# Mutations in a minibinder against a Flavobacteriaceae phosphotyrosine protein phosphatase

The starting design was a helical, 90-residue minibinder set against a phosphotyrosine protein phosphatase from Flavobacteriaceae. All structures were computer models, and all effects on binding were predicted from them rather than measured.

Target sequence: MRILFICSANKQRSKTAEDYFASKFPEHEFLSAGTNSKICRKEGTTELTEVLLEWADKVYAMEKKHLDQIQKHTGSKYYTKVTVLNIPDIYGYYDKGLLKILDERIML

Starting binder sequence: MSLALQAVLERSRHGGRGSPSEEVRRRAERVERLIRRGAPSSAVEEAKEAGMEALREALRRSGIFSSDEEIERQVEAMFRNFEKLARLQQ

A model of the two together, with the target as the first chain:
Amino acid sequence: MRILFICSANKQRSKTAEDYFASKFPEHEFLSAGTNSKICRKEGTTELTEVLLEWADKVYAMEKKHLDQIQKHTGSKYYTKVTVLNIPDIYGYYDKGLLKILDERIML
Amino acid sequence: MSLALQAVLERSRHGGRGSPSEEVRRRAERVERLIRRGAPSSAVEEAKEAGMEALREALRRSGIFSSDEEIERQVEAMFRNFEKLARLQQ
């Protein structure tokens, strides 16, 4: 199963999710990207593209605003693939609290 | 190269010229260039081995992961995902 994690900058939440779940579930494929292209280009992280949305079987957006940004760009084309996790932007990379919340809200 | 890997390594607090983080970035960029140019699989694999070794050292110094076993799992997973992303963006 191909899974895509989405936040704004692809530095902390979505990158942590990618790395954490890839190490836990080698039978699945994980990638991550950011919805804010300007910040992603500045930081050198991965910008969300329609290629990535097509690649994914399932998309996890950290917040509702990320789903809104996907829909602003692509309409309802990918809506059924997206689950909103409601994980706020308060965690650093690989923060233990973030790992716990990811385990609680994502069932693989 | 996606700098997603660099963002991870910036959390290791190993920034600066000649740092393990910078070495990983250079080697990952070489892998990305070889893939983009359609280089032979043997050349790509050799470059990947060098990048994975650099990443292993950087992760070990970072202190983020507590065991060599976990570091090896992360090195393999991070490079697999990096390569997948590089191929998708062609």
């Amino acid at each position: 199963m191909r899974i895509l994690f989405i936040c704004s900058a692809n530095k902390q939440r979505s990158k942590t999710a990618e790395d954490y779940f890839a190490s836990k579930f080698p039978e699945h494929e994980f990638l991550s990207a950011g919805t804010n292209s300007k910040i992603c280009r500045k930081e050198g992280t991965t910008e969300l593209t329609e290629v990535l949305l097509e690649w994914a079987d399932k998309v996890y957006a950290m917040e509702k605003k990320h789903l809104d940004q996907i829909q602003k760009h692509t309409g309802s084309k990918y809506y059924t693939k997206v689950t909103v996790l409601n994980i706020p932007d308060i965690y650093g990379y690989y923060d233990k609290g973030l790992l716990k919340i990811l385990d609680e809200r994502i069932m693989l | 190269m996606s700098l997603a890997l660099q963002a991870v390594l910036e959390r290791s607090r190993h920034g600066g010229r000649g740092s393990p983080s910078e070495e990983v970035r250079r080697r990952a960029e070489r892998v990305e260039r070889l893939i983009r140019r359609g280089a032979p699989s043997s050349a790509v694999e050799e470059a990947k081995e060098a990048g994975m070794e650099a990443l292993r050292e950087a992760l070990r110094r970072s202190g983020i992961f507590s065991s060599d076993e976990e570091i090896e799992r992360q090195v393999e997973a991070m490079f697999r995902n990096f390569e997948k992303l590089a191929r998708l963006q062609q």

The binder made most of its contacts through helix 4, which ran from target Tyr94 and Ser23, past Asp19 and Ala22, to Glu29, Leu31 and Trp55. Binder loop residues Ile64 and Phe65 rested against target Tyr94, with Ile64 also reaching Tyr93.

## R80Y

Binder Arg80, in helix 4, only grazed target Ala22. Relative to the starting design, R80Y was predicted to bind far worse, and no reliable pose emerged. So light a contact did not explain the loss, although a bulky ring may have fitted the interface edge less well than flexible arginine.

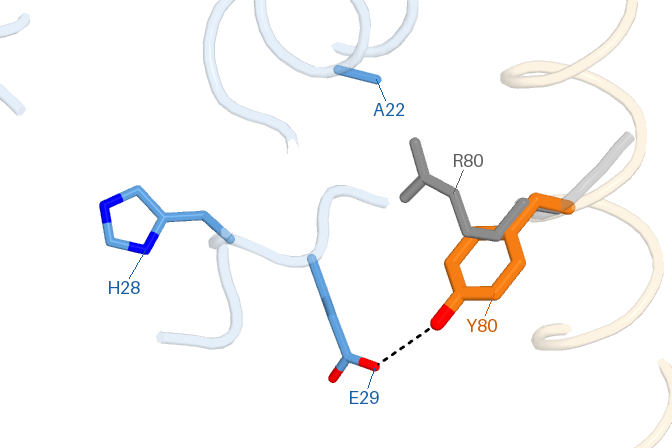
R80Y near target Ala22, His28 and Glu29, with the old side chain gray, the new one orange and target residues blue. These views use one predicted model apiece and draw its polar contacts as dashes; only those that persist from model to model count as bonds in the text.

## V8L

Binder Val8, in helix 1, had no lasting contact with the target. Predicted binding went down with V8L. Leu8 made no stable contact either, and binder Lys84 lost its packing against target Leu31, suggesting an indirect effect.

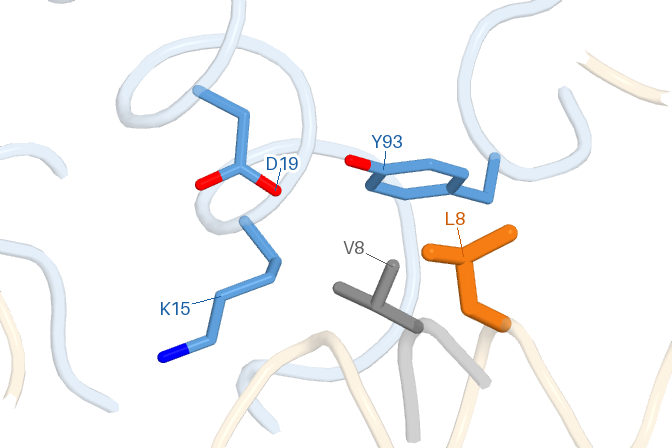
V8L with target Lys15, Asp19 and Tyr93.

## I64V+Q74N+L88I

Binder Ile64 lay against target Tyr93 and Tyr94, Gln74 hydrogen-bonded to target Ser23 and Tyr94, and Leu88 met target Trp55. In the models, I64V+Q74N+L88I seemed to hurt binding severely, leaving the pose uncertain. Although conservative, each mutation shortened or reshaped a contacting side chain, and any could have spoiled the fit.

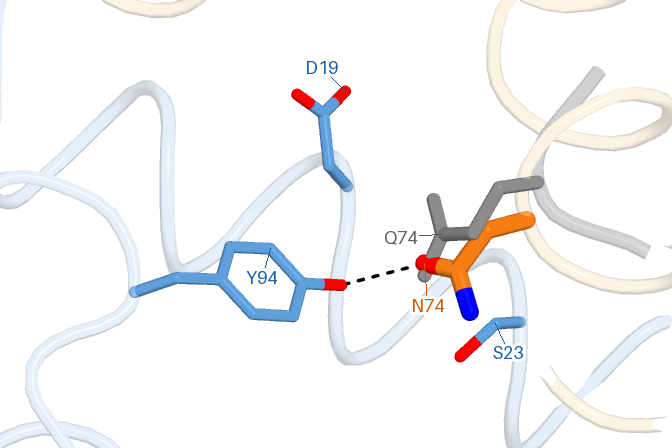
Q74N with target Asp19, Ser23 and Tyr94.

## E10L+S42E

Binder Glu10, in helix 1, sat near the like-charged target Glu43, while Ser42, in helix 3, had no regular partner. The E10L+S42E change was predicted to help binding, and this mutant became the running best. Neither new residue held a target contact, but the pose shifted and binder Gln6 gained a hydrogen bond to target Asp19. Relief of acid–acid repulsion was a plausible cause, though neither mutation was tested alone.

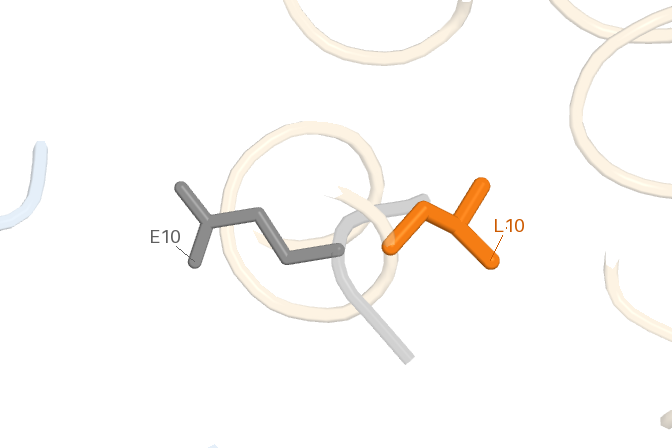
E10L, with no target residue close enough to be drawn.

## G16R+S19H+F65Y

Of these binder loop residues, Gly16 and Ser19 had no consistent target contact, and Phe65 lay against target Tyr94. Relative to the running best, G16R+S19H+F65Y lowered the computed affinity. Tyr65 kept that packing and hydrogen-bonded to target Tyr93, while Arg16 and His19 found no partner. As the pose moved, binder Glu70 bonded to target Tyr94, and Gln74 replaced Gln6 and Met78 against target Asp19. The rearrangement may have cost more than it gained, but no single mutation could be blamed.

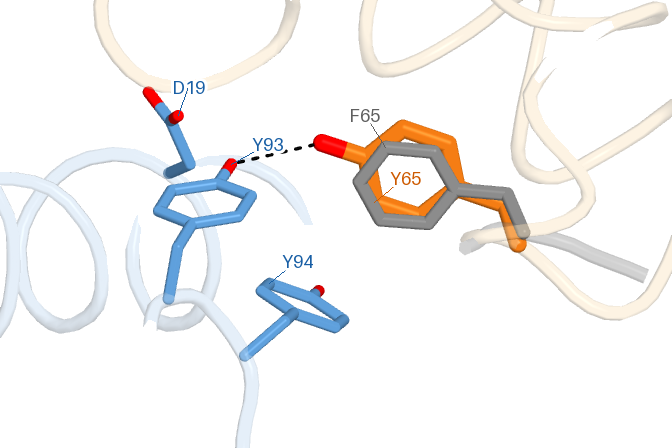
F65Y with target Asp19, Tyr93 and Tyr94.

## V8A+M78Q+L88A

Binder Val8 now brushed target Glu43, Met78 lay against target Asp19, and Leu88 against target Trp55. Mutant V8A+M78Q+L88A showed greatly diminished predicted binding and could not be placed reliably. All three mutations removed nonpolar surface, and alanine was probably too short to cover the tryptophan ring.

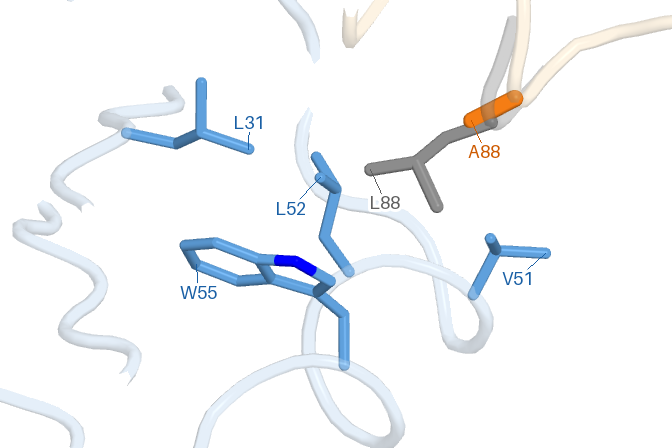
L88A, laid onto the earlier pose, with target Leu31, Val51, Leu52 and Trp55.

## Q6S+L9E+L85D

Binder Gln6 hydrogen-bonded to target Asp19 and Tyr93, Leu9 leaned on that same tyrosine, and Leu85 met target Leu31 and Thr46. By prediction, Q6S+L9E+L85D bound far worse than the running best, with no dependable pose. Two nonpolar contacts had become carboxylates, which are costly to bury, and serine may have lacked the reach of glutamine.

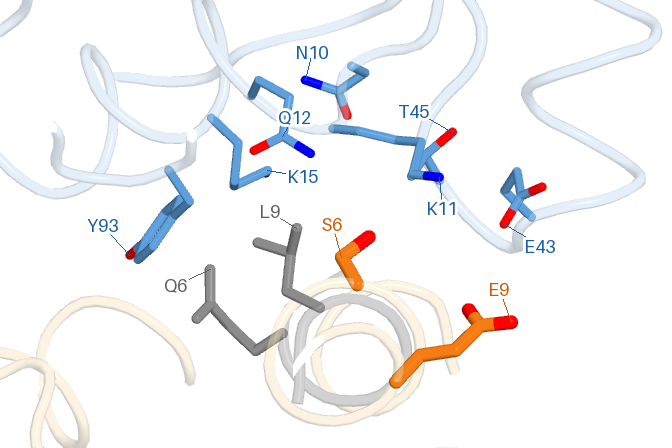
Q6S and L9E, laid onto the earlier pose, with target residues including Lys15, Glu43 and Tyr93.

## S2N

Binder Ser2, near the amino terminus, rested against target Lys15. Predicted binding stayed about level with S2N, which was not kept. In a shifted pose, Asn2 skimmed target Gly44, and binder Gln6 traded its bond to target Asp19 for one to the Glu43 backbone. Binder Ala7 and Leu10 reached target Lys15 and Lys11, respectively. Gains and losses apparently balanced.

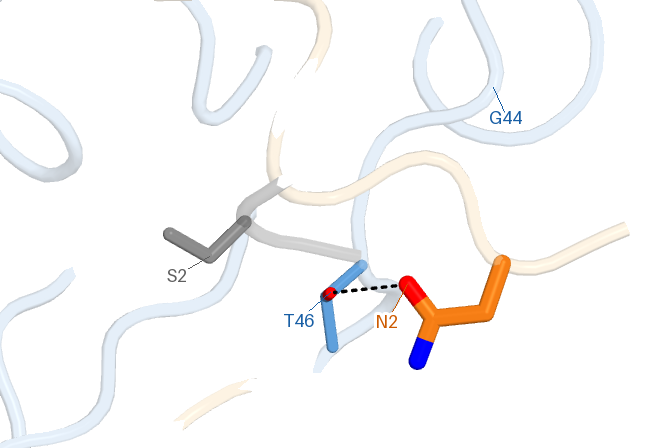
S2N with target Gly44 and Thr46, the old binder laid onto the new pose.

## K84R

Binder Lys84 formed a salt bridge with target Glu29 and lay along target Leu31 and Trp55. K84R seemed to matter little for modelled binding, and lysine was retained. Arg84 reproduced all these contacts, as might be expected of another long, basic side chain. The bond from binder Gln6 to target Asp19 again vanished without evident cost.

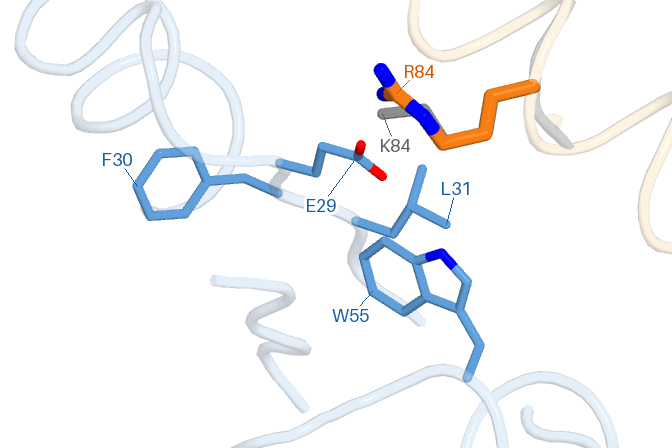
K84R with target Glu29, Phe30, Leu31 and Trp55.

## S12A+F82R

Neither binder Ser12, in helix 1, nor Phe82, in helix 4, touched the target consistently. The S12A+F82R change was predicted to hurt binding greatly. Ala12 stayed out of contact, while Arg82 formed a salt bridge with target Glu18 but also approached the like-charged target Lys15. These mixed contacts did not account for so large a drop.

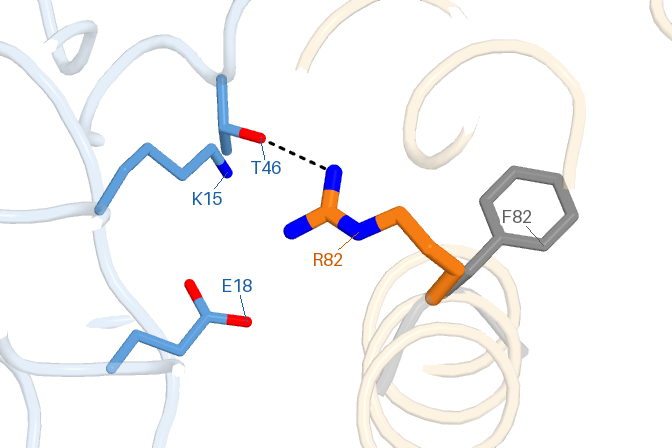
F82R with target Lys15, Glu18 and Thr46.

## Q74A+F82R

Binder Gln74 hydrogen-bonded to target Tyr94, whereas Phe82 had no fixed partner. Q74A+F82R sharply lowered the expected affinity, and the models gave no trustworthy pose. Alanine could not supply the bond to the tyrosine, a likely contributor, although its effect was not separated from that of Arg82.

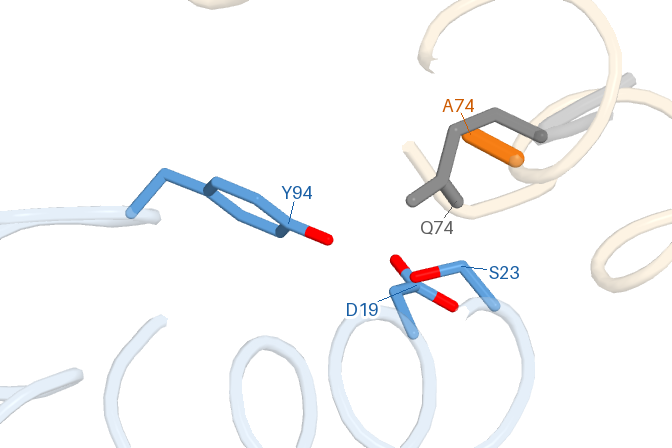
Q74A with target Asp19, Ser23 and Tyr94.

## Q74K+M78F

Binder Gln74 and Met78, one helical turn apart, contacted target Tyr94 and Asp19, respectively. Mutant Q74K+M78F had much diminished predicted binding and no convincing placement. Lysine cannot accept a hydrogen bond as glutamine can, and a rigid ring may have fitted poorly where methionine could bend.

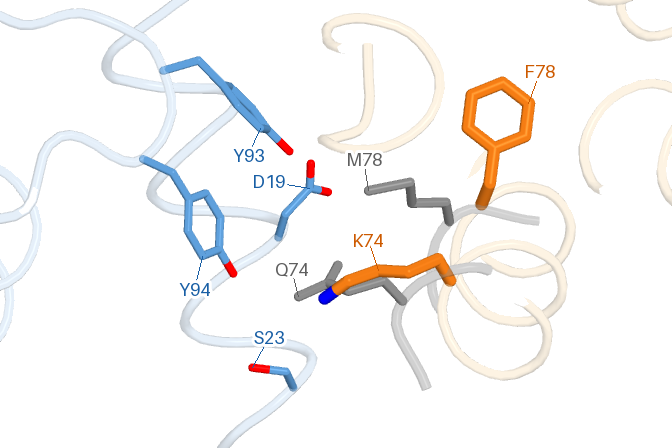
Q74K and M78F with target Asp19, Ser23, Tyr93 and Tyr94.

## S2K+Q6G+M78F

Binder Ser2 touched target Lys15, Gln6 bonded to target Asp19 and Tyr93, and Met78 also met that aspartate. Relative to the running best, S2K+Q6G+M78F was expected to bind far worse, and its pose was unresolved. Possible causes included repulsion between the lysines, a helix loosened by glycine and, again, the ring at position 78.

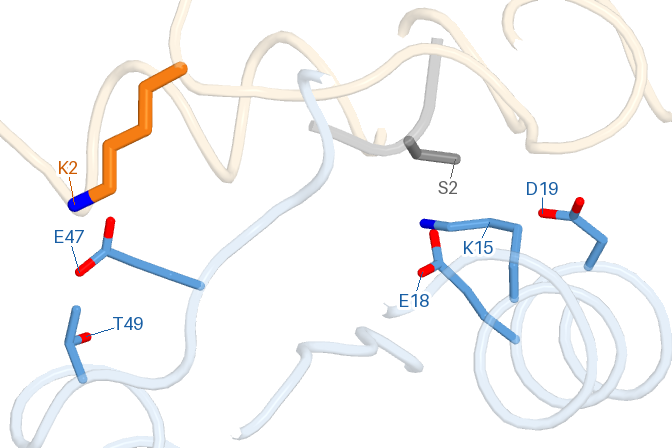
S2K, laid onto the earlier pose, with target residues including Lys15, Glu18 and Asp19.

## E45R+F65Y+F82R

Binder Glu45, in helix 3, and Phe82 lacked stable target contacts, while Phe65 lay against target Tyr94. Predicted binding went up with E45R+F65Y+F82R, which became the running best. Tyr65 hydrogen-bonded to target Tyr94, and Arg82, though near target Lys15, formed salt bridges with both Glu18 and Asp19. Arg45 made no regular contact.

The pose shifted, bringing binder Ser21 and Val24 onto target Tyr93 and binder Arg25 near target Lys11. Binder Gln6, Ile64 and Asn81 lost contacts with target Asp19, Tyr93 and Glu18, respectively. Because F65Y and F82R had both appeared in poorer mutants, their value probably depended on the accompanying mutations and the new pose.

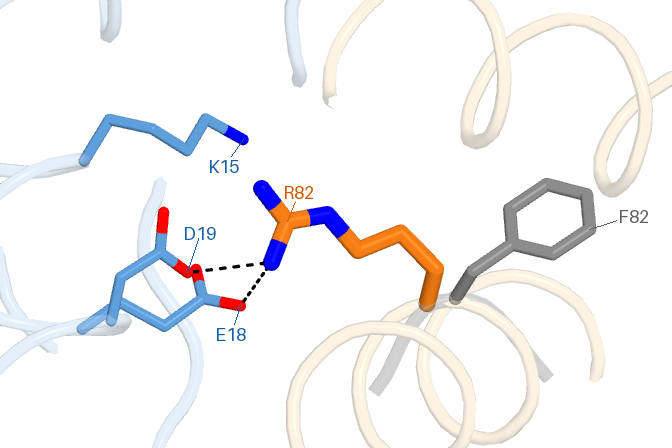
F82R with target Lys15, Glu18 and Asp19.

## R25Y+R33Q

In helix 2, binder Arg25 lay against target Tyr93 and, despite their like charges, Lys11, while Arg33 grazed target Gly44. R25Y+R33Q appeared to hurt computed binding badly. Neither replacement held a contact, and the pose moved. Binder Ile64 and Tyr65 gained contacts with the target tyrosines, but Ser21 and Val24 left target Tyr93, and binder Glu32 lost a salt bridge to target Lys15. Losing the helix 2 contacts apparently outweighed any relief of repulsion.

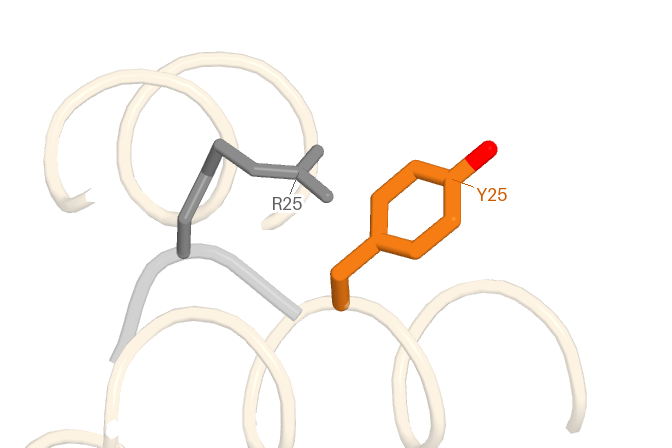
R25Y, the old binder laid onto the new pose, with no target residue close enough to be drawn.

## S12P+E29R

Binder Ser12 lightly touched target Gly92 and Asp95, and binder Glu29 skirted target Glu43, Gly44 and Thr45. The S12P+E29R change was predicted to hurt binding. Neither new residue engaged the target, and as the pose shifted, binder Ser21 and Val24 again left target Tyr93. Proline may have distorted helix 1, and the charge reversal yielded no salt bridge to target Glu43.

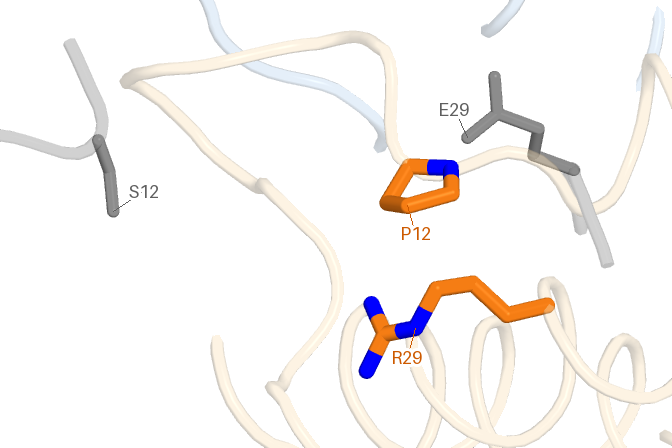
E29R and S12P, the old binder laid onto the new pose, with no target residue close enough to be drawn.

## A77V

Binder Ala77, in helix 4, sat against target Ala22. A77V raised the predicted affinity and was carried forward. Val77 kept that contact, and its extra methyl groups probably filled the space beside the small alanine more fully. The gain came although binder Ser21 left target Tyr93, Asn81 lost its bond to the target Phe30 backbone, and Arg82 lost its salt bridge to target Glu18.

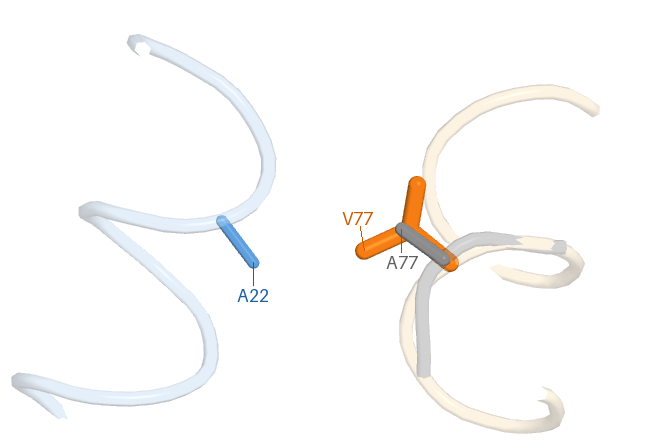
A77V with target Ala22.

## The final design

The best design overall carried E10L+S42E+E45R+F65Y+A77V+F82R. It had a confidently modelled interface and was predicted to bind far better than the starting design.

Final binder sequence: MSLALQAVLLRSRHGGRGSPSEEVRRRAERVERLIRRGAPSEAVREAKEAGMEALREALRRSGIYSSDEEIERQVEVMFRNREKLARLQQ

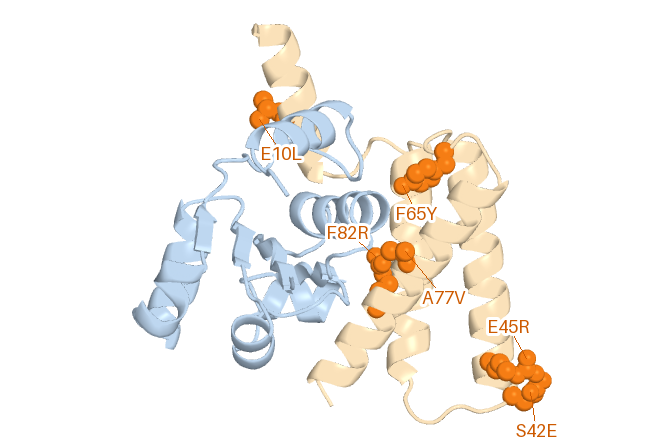
The final complex, with the target pale blue, the binder pale orange and side chains that differ from the start as orange spheres.

## What the target favored

The predictions favored an interface carried by binder helix 4. Its nonpolar contacts were Val77 against target Ala22, Met78 against Asp19, Leu85 against Thr46 and Leu52, and Leu88 against Trp55. Binder Gln74 supplied hydrogen bonds to target Tyr94 and the Asp19 backbone, and either lysine or arginine at position 84 paired with target Glu29. Valine at 77 was the only improvement traced to a single mutation.

Helix 2 added a second patch, with binder Val24 and Arg25 on target Tyr93 and binder Glu32 paired with target Lys15. Binder Arg82, opposite target Asp19, and Tyr65, finally bonded to target Ser23, were favored only together with E45R.

The predictions argued against tyrosine at binder position 80 and leucine at 8. Less certainly, since the mutations came in groups, they disfavored replacing Gln74, Met78, Leu88 or Ser12, putting acids at nonpolar contacts, and disturbing helix 2. A new hydrogen bond or salt bridge did not by itself ensure better predicted binding.